Antibody Fv variants against the TFIIH subunit TFB5

The target is fungal TFB5, a small subunit of the general transcription and DNA repair factor IIH. The site is a largely hydrophobic surface where a strand lies beside helices, with charged side chains along its border.

Target sequence: MLTPVDATGVLVQCDPSIKAIINKIDAARNDFIVEDLDDETVLIKETKMAELKERLKEELRDTVKEAEESESD

Starting Fv, heavy and light variable domains: VH: QVQLQESGPGLVKPSETLSLTCTVSGFSVTSADNHWVRQAPGKGLEWLGVIDEEGIILYNTPFTSRLTISVDTSKNQFSLKLSSVTAADTAVYYCAREEDSALDHWGQGTLVTVSS VL: EIVLTQSPDFQSVTPKEKVTITCRASQSVGHRLHWYQQKPDQSPKLLIKHATELESGIPSRFSGSGSGTDFTLTINSLEAEDAATYYCQQTFSSISTFGQGTKLEIK

A model of the two together, with the target as the first chain:
Amino acid sequence: MLTPVDATGVLVQCDPSIKAIINKIDAARNDFIVEDLDDETVLIKETKMAELKERLKEELRDTVKEAEESESD
Amino acid sequence: QVQLQESGPGLVKPSETLSLTCTVSGFSVTSADNHWVRQAPGKGLEWLGVIDEEGIILYNTPFTSRLTISVDTSKNQFSLKLSSVTAADTAVYYCAREEDSALDHWGQGTLVTVSS
Amino acid sequence: EIVLTQSPDFQSVTPKEKVTITCRASQSVGHRLHWYQQKPDQSPKLLIKHATELESGIPSRFSGSGSGTDFTLTINSLEAEDAATYYCQQTFSSISTFGQGTKLEIK
């Protein structure tokens, strides 16, 4: 368990499926995550929260499109 | 017409968990960012946290170890749990909807008293 | 944490006067600053959003100004029903905060 004295980010809680998408977004440049705490919890750089939220919306929109296209086929 | 309504026990014993539910109508709970705010008697407003449209939950820093916010989309509700309460947690608790960054609709508020 | 400091904490005012309440942020919040009115035993009510935008249904005697760190709420001809506590809120940070409040009373 990380101590709160070294917390430099915003504590984010989310469903594990959303957490996995956050990890995907961070994988390219490691720009967003300060500390990966567990499957529902992550520390995100405070200055990156707005960008993360926008990127997450784009990823969820794309994921829904891919699922719909697969079902149609 | 947008409405929010807080519900839950008005009296909670010290060290126990305070549990509240906000029932929303006139919009889907997942179509807006939804907040919890509290106000101790005679004191100012204190922001507690938010759950956004994607299910991302943020907590105000002092509450990260004790506060849980959740959503139940089938009931169009979002909820708050605050563990290990003390008399300092006695307050009116509000749920509120965000529109354009501001909290444009508020529930009536519910007083929760922490007392033996 | 972005701290919002309101001035004054208390003000006793005469009807028909112009009232000015200030909110100072510890760092720039751009225009993401909102004003609320709270009358006794009522929920807060949104008055001004984005520093200057009057919310629908709010009387035109209320106005807001400022950006960055210094913000002002003005009541241009005080009415008796304006006796309330006023709060500013910033939403620039993901962790939102409120000012400590300014209570207006009628003389």

Every structure and binding outcome described here comes from computational prediction, and none is measured. Numbering is sequential along each chain, and antibody residues are marked heavy or light.

The target strand carries V10, L11, V12 and Q13, followed by C14 in a loop. Its helices supply I18, I22, E46, M49, K53, L56, K57 and L60. In the starting model, CDR-H2 covers most of this site, heavy D33 and D52 form salt bridges with target K53, and CDR-L3 reaches target E46 and M49. Each trial is compared with the parent sequence, meaning the best design so far.

1. The heavy chain takes D to I at position 52 and G to A at position 55. The modelled interaction gets weaker. Heavy I52 still rests against target K53 but cannot form the aspartate's salt bridge. Heavy A55 reaches target I18, while heavy E54 loses target K57 and L60. The lost charge pair is a plausible cost, although the two edits are not separated.

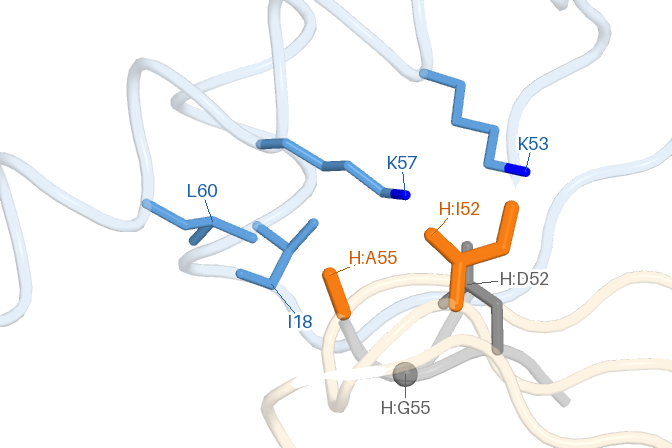
Heavy G to A at position 55 and D to I at position 52 near target I18, K53, K57 and L60, with old side chains gray, new ones orange and target residues blue. The close-ups each come from a single predicted structure, whose polar contacts are dashed; the text goes by what most predictions agree on, which may be fewer bonds.

2. Heavy D to W at position 33 and E to W at position 54 are together computed to be strongly unfavorable. In the parent sequence, heavy D33 pairs with target K53, and heavy E54 lies along target L56, K57 and L60. The variant cannot be placed reliably on the target, perhaps because two bulky rings now replace acids that face a lysine-bearing helix.

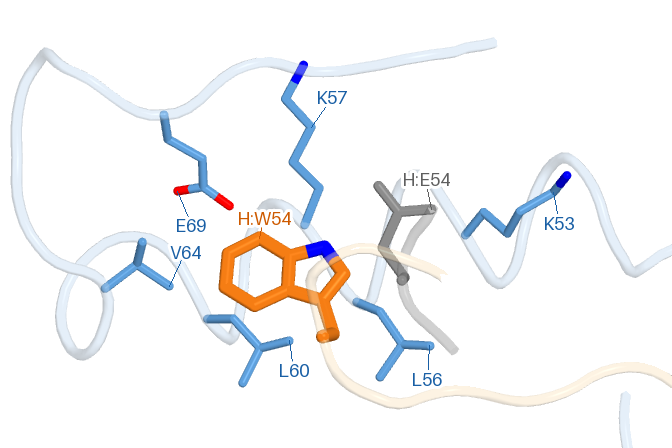
Heavy E to W at position 54, with target K53, L56, K57 and L60 among the residues drawn.

3. With heavy D to Y at position 33 and G to I at position 55, the modelled interaction gets much weaker. Tyrosine removes a charge partner of target K53, and isoleucine adds bulk where glycine only grazes target Q13 and C14. No dependable binding geometry emerges, and either edit could be responsible.

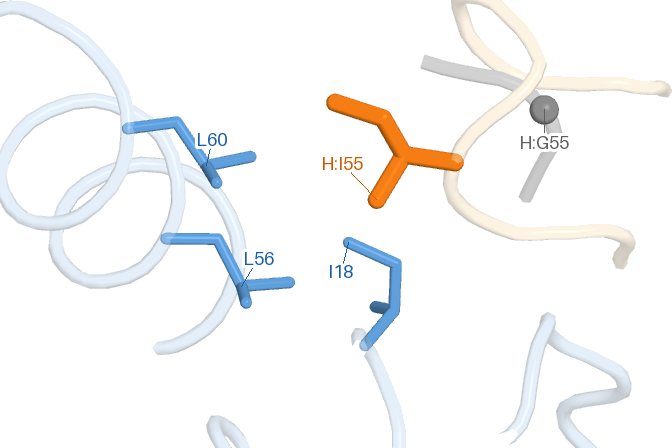
Heavy G to I at position 55, shown with target I18, L56 and L60.

4. Heavy G to V at position 55 leaves the modelled interaction about the same. Like glycine, valine only brushes target Q13 and C14. Nearby, heavy I56 trades target V12 and C14 for I18, and heavy E54 loses target K57. The loop appears to accommodate valine without benefit, so the edit is not kept.

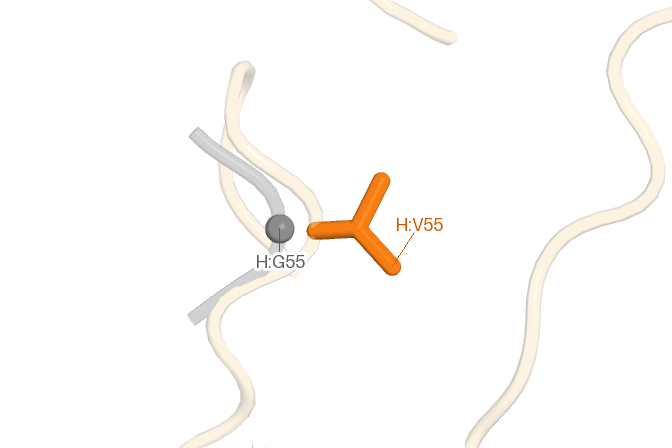
Heavy G to V at position 55, with no target residue close enough to draw.

5. The edits are heavy N to L at position 34 and light F to I at position 92, and their computed effect is roughly neutral. Neither position holds a steady contact with the target before or after, which fits the result. The starting design remains the parent sequence.

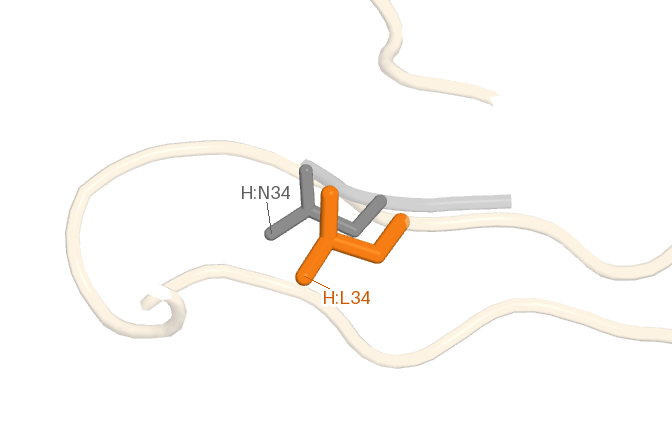
Heavy N to L at position 34, with no target residue in drawing range.

6. Heavy L to I at position 58 makes the modelled interaction much stronger. Leucine sits against target V12 and M49, whereas isoleucine meets target V10 on the strand. Light S94 also shifts its contact from target M49 to V10. The two side chains are equal in size, but isoleucine branches closer to the backbone, so a better fit of shape against the strand is the likely explanation. This variant becomes the parent sequence.

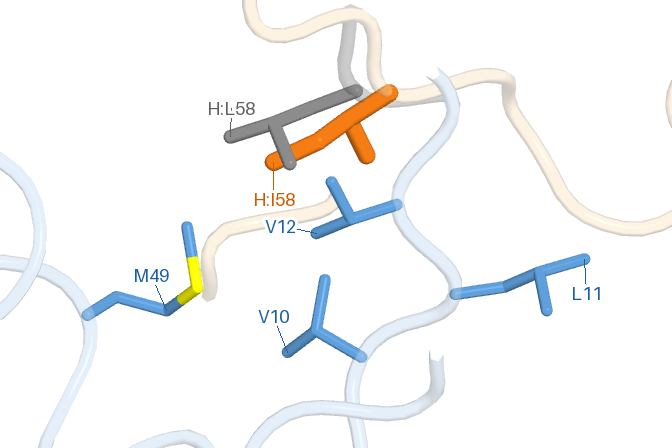
Heavy L to I at position 58 beside target V10, L11, V12 and M49.

7. The heavy chain takes I to S at position 56 and I to E at position 57, a pair computed to be strongly unfavorable. Heavy I56 in the parent sequence nestles among target V12, C14 and L56. Heavy I57 lies against target Q13 and shares a backbone hydrogen bond with it. The variant has no reliable placement, plausibly because a small polar residue and a charged one cannot replace this nonpolar packing.

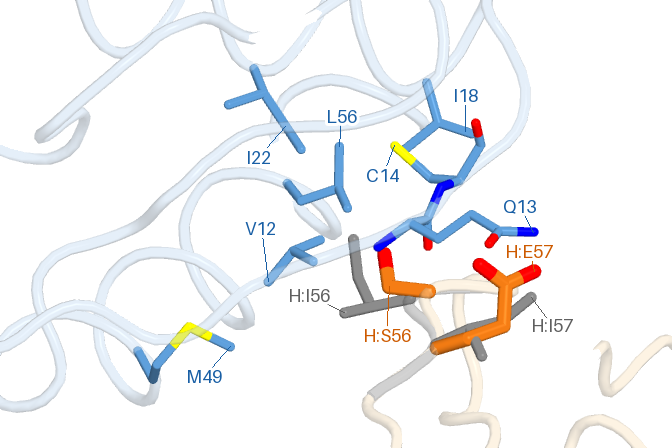
Heavy I to S at position 56 and I to E at position 57, overlaid on the parent pose near target V12, Q13, C14 and L56.

8. Combining heavy D to W at position 33 with light F to R at position 92 makes the modelled interaction much weaker. The prediction settles on no trustworthy arrangement. Heavy D33 is a salt-bridge partner of target K53, while light F92 has no steady target contact. That casts suspicion on the tryptophan, though an effect of the new positive charge cannot be excluded.

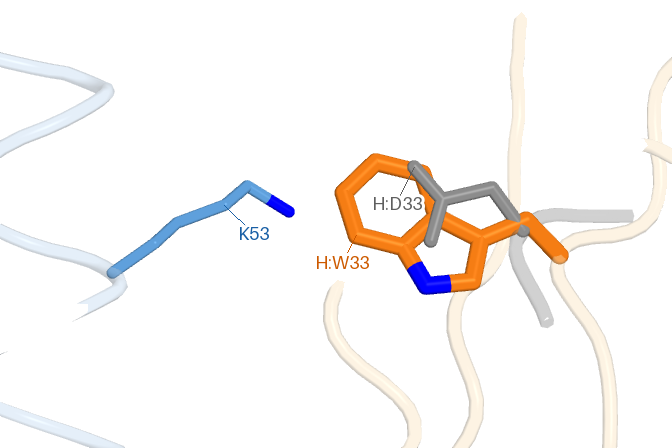
Heavy D to W at position 33 next to target K53.

9. This trial pairs heavy G to L at position 55 with light S to A at position 93. The result is computed to be strongly unfavorable. Alanine lacks the hydroxyl of light S93, and the hydrogen bond to target E46 disappears. Heavy L55 makes little contact itself, while heavy I56 exchanges target V12 and C14 for I18, and heavy E54 loses target L56. A salt bridge gained between heavy D52 and target K53 evidently does not compensate. Both edits may contribute.

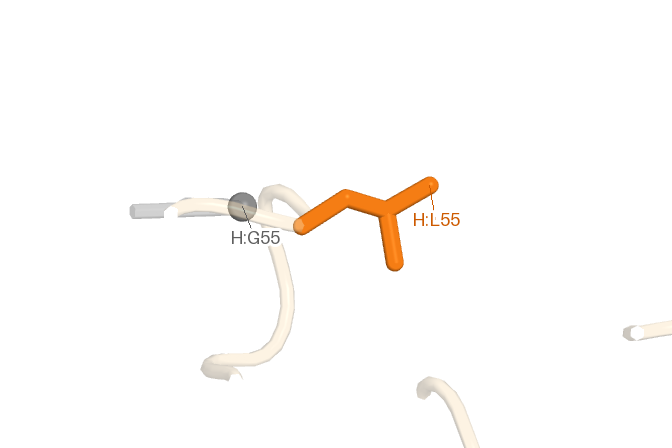
Heavy G to L at position 55, with no target residue near enough to appear.

10. After heavy I to N at position 57 and light S to K at position 94, the modelled interaction gets much weaker. Both original residues touch the target strand, heavy I57 at Q13 and light S94 at V10. Asparagine could in principle keep the backbone hydrogen bond, but it offers less nonpolar surface, and lysine brings a charge near a valine. These remain guesses because the variant's placement is uncertain.

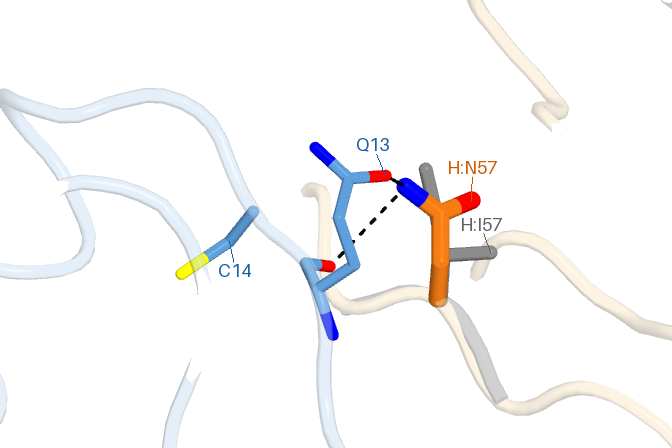
Heavy I to N at position 57 alongside target Q13 and C14.

11. Heavy I to N at position 56, made alone, is computed to be strongly unfavorable. A polar amide replaces the hydrocarbon that contacts target V12, C14 and L56, and this is enough to leave the complex without a dependable geometry. The likely reason is that burying an amide strips away its water, and this patch offers few hydrogen bonds in return.

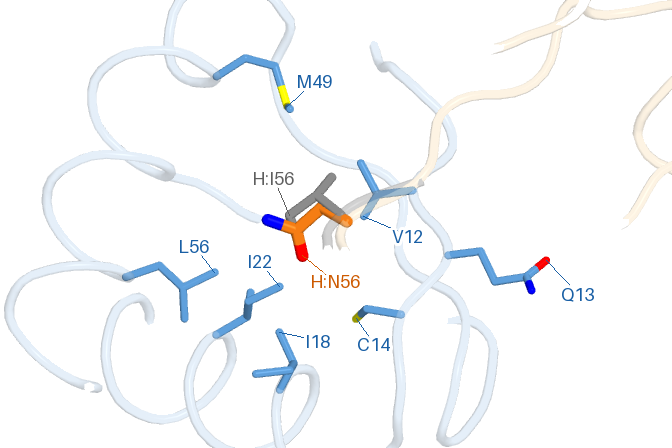
Heavy I to N at position 56, overlaid on the parent pose with target V12, C14, I18, I22 and L56 among its surroundings.

12. With heavy E to Q at position 53 and light S to L at position 94, the modelled interaction gets much weaker. Heavy Q53 loses the glutamate's faint contact with target K57. Light L94 keeps target V10, adds E46 and M49, and forms a backbone hydrogen bond with E46, while heavy D52 gains a salt bridge to target K53. The contacts do not explain the drop, though losing a negative charge near the target lysines may matter.

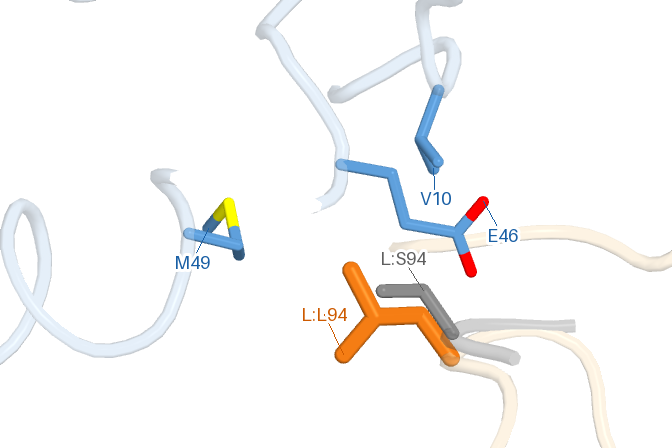
Light S to L at position 94 with target V10, E46 and M49.

13. Heavy G to F at position 55 is computed to be unfavorable. Phenylalanine, like glycine, only skims target Q13 and C14, so the contacts give no clear cause. A large ring with nothing to bury itself against may simply suit this loop poorly.

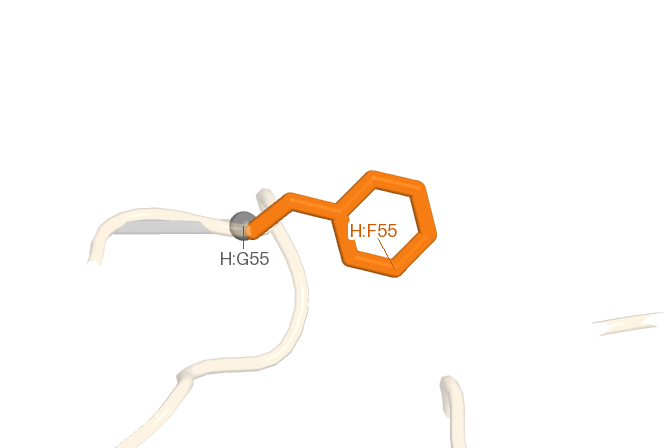
Heavy G to F at position 55, with no target residue close enough to show.

14. The single edit is heavy D to W at position 33, and the modelled interaction gets much weaker. Tryptophan leans on target K53 in place of the salt bridge, and heavy D52 gains a bridge to that lysine. Heavy E54 loses target L56 and K57, heavy I56 swaps target V12 for I18, and light S94 picks up target M49. Lost charge and bulk that disturbs CDR-H2 are both plausible costs. This edit alone could account for trials 2 and 8, without clearing its partners there.

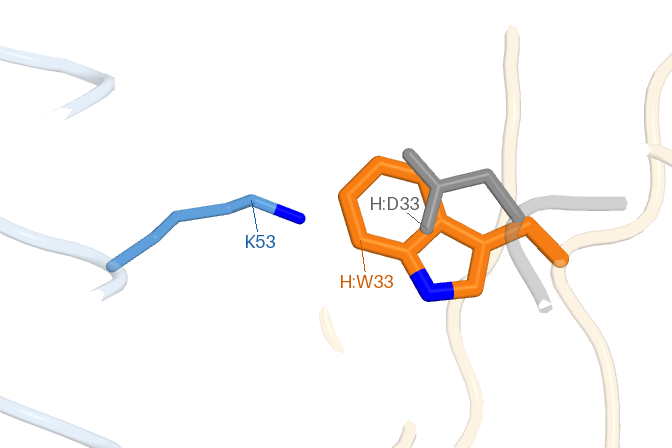
Heavy D to W at position 33, drawn with target K53.

15. Heavy E to S at position 53 and G to Y at position 55 make the modelled interaction weaker. Heavy S53 grazes target K53, where the glutamate grazes K57. Heavy Y55 reaches target I18 and L60, but heavy I56 loses target C14. The new ring contacts apparently fail to offset the disturbed neighbor or the missing charge.

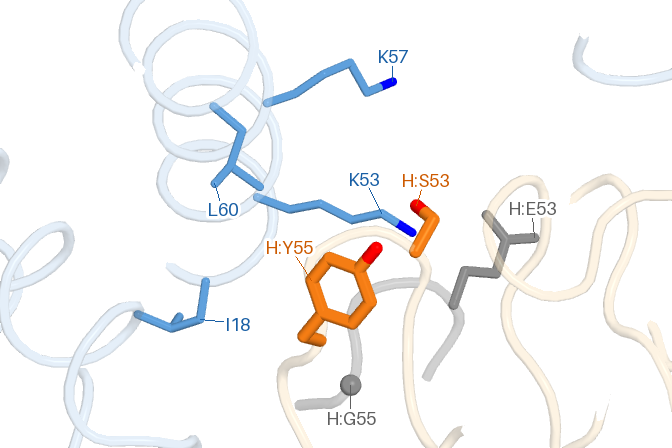
Heavy G to Y at position 55 and E to S at position 53 near target I18, K53, K57 and L60.

16. Heavy I to W at position 58 is computed to be strongly unfavorable. Tryptophan gives up target V10 for V12, M49 and K53, and the antibody shifts on the target. Heavy I56, heavy Y59 and light I95 gain target I18, L11 and V10, respectively. However, heavy E54 loses target L56 and K57, and heavy I56 loses target V12. The ring seems too large to preserve the seating that isoleucine allows.

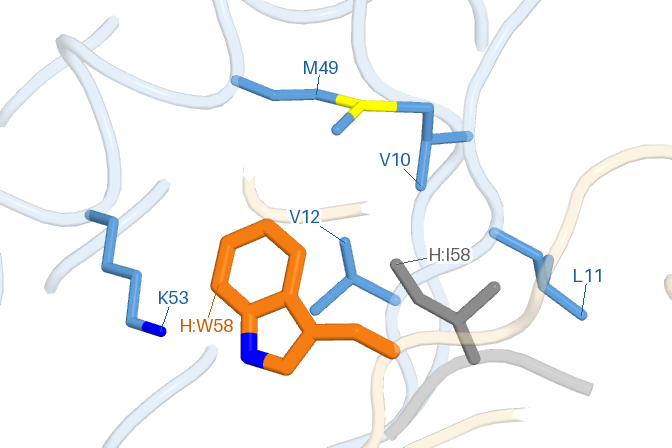
Heavy I to W at position 58 among target V10, L11, V12, M49 and K53.

17. With heavy I to L at position 56, the modelled interaction gets stronger. Leucine contacts the same target residues as isoleucine, namely V12, C14 and L56, so new partners do not explain the gain. It keeps the hydrophobic character that asparagine removes in trial 11, and its more distant branch point may fit the patch more closely. The edit joins heavy I58 in the parent sequence.

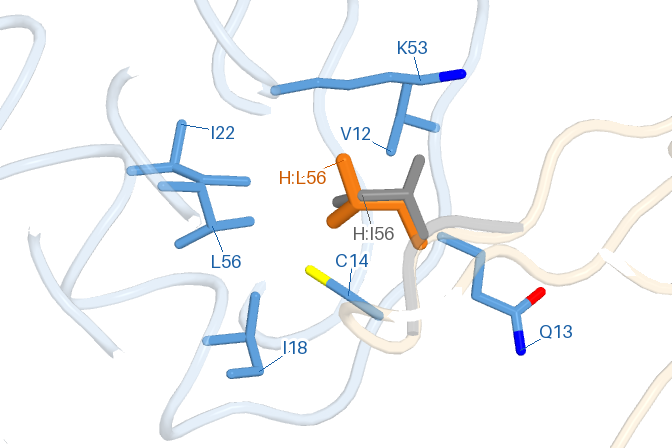
Heavy I to L at position 56, with target V12, C14, I18, K53 and L56 among the residues shown.

18. Heavy E to L at position 54 and light S to Q at position 93 are together computed to be favorable. Heavy L54 lies against target K53, L56 and K57, where the glutamate meets L56, K57 and L60. Heavy L56 also gains target K53. Light Q93 loses the serine's hydrogen bond to target E46, but light S94 forms one. Leucine plausibly suits the target leucine and the hydrocarbon stems of the lysines, although neither edit can be credited alone. Both are carried forward.

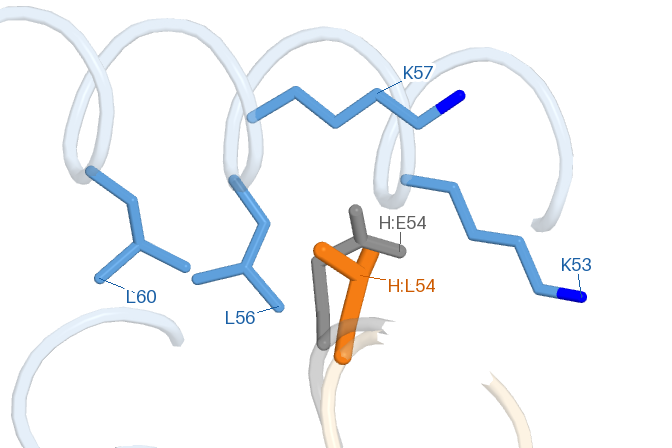
Heavy E to L at position 54 against target K53, L56, K57 and L60.

The best design of the series is the variant from trial 18, which differs from the start by heavy L54, L56 and I58 and light Q93. Its modelled interaction is much stronger than that of the starting design, and its interface is predicted with confidence.

Final sequence: VH: QVQLQESGPGLVKPSETLSLTCTVSGFSVTSADNHWVRQAPGKGLEWLGVIDELGLIIYNTPFTSRLTISVDTSKNQFSLKLSSVTAADTAVYYCAREEDSALDHWGQGTLVTVSS VL: EIVLTQSPDFQSVTPKEKVTITCRASQSVGHRLHWYQQKPDQSPKLLIKHATELESGIPSRFSGSGSGTDFTLTINSLEAEDAATYYCQQTFQSISTFGQGTKLEIK

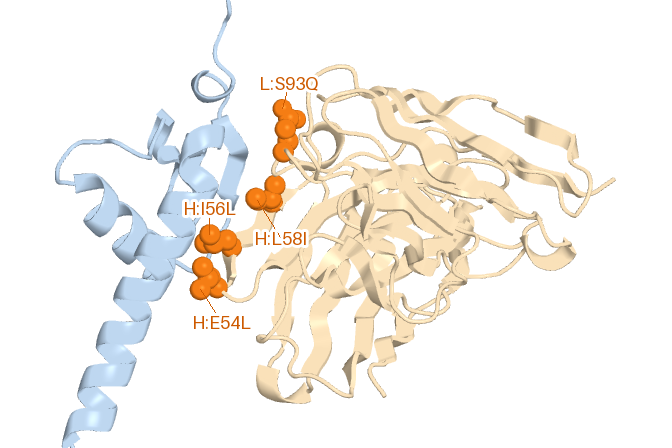
The whole final complex, with the target pale blue, the antibody pale orange and side chains that differ from the start as orange spheres.

Against this target, the predictions favor a CDR-H2 with medium-sized aliphatic side chains whose branching suits each position. Isoleucine is preferred at heavy 58, over target V10 and V12, and leucine at heavy 56, against target V12, C14, K53 and L56. Leucine at heavy 54 covers the helix, though its support comes only from a paired edit. Heavy I57 and Y59 hydrogen bond to target Q13, and framework residue heavy T64 touches target L11.

Around this core, the predictions favor acids near target K53 and a small hydrogen-bonding residue near target E46. Heavy D52 and light S94 fill these roles in the final model. Aspartate is also preferred to tryptophan at heavy 33, even though its salt bridge is not among the final contacts.

The predictions argue against polar side chains at heavy 56 and bulky rings at heavy 33 or 58. Glycine is sufficient at heavy 55, where valine is neutral and every other replacement, alone or paired, comes with weaker predicted binding. Replacements at heavy 53, heavy 57 and light 94 also call for caution, though they are tested only in pairs. Added contacts alone are a poor guide here, since several variants touch new target residues and are still computed to be unfavorable.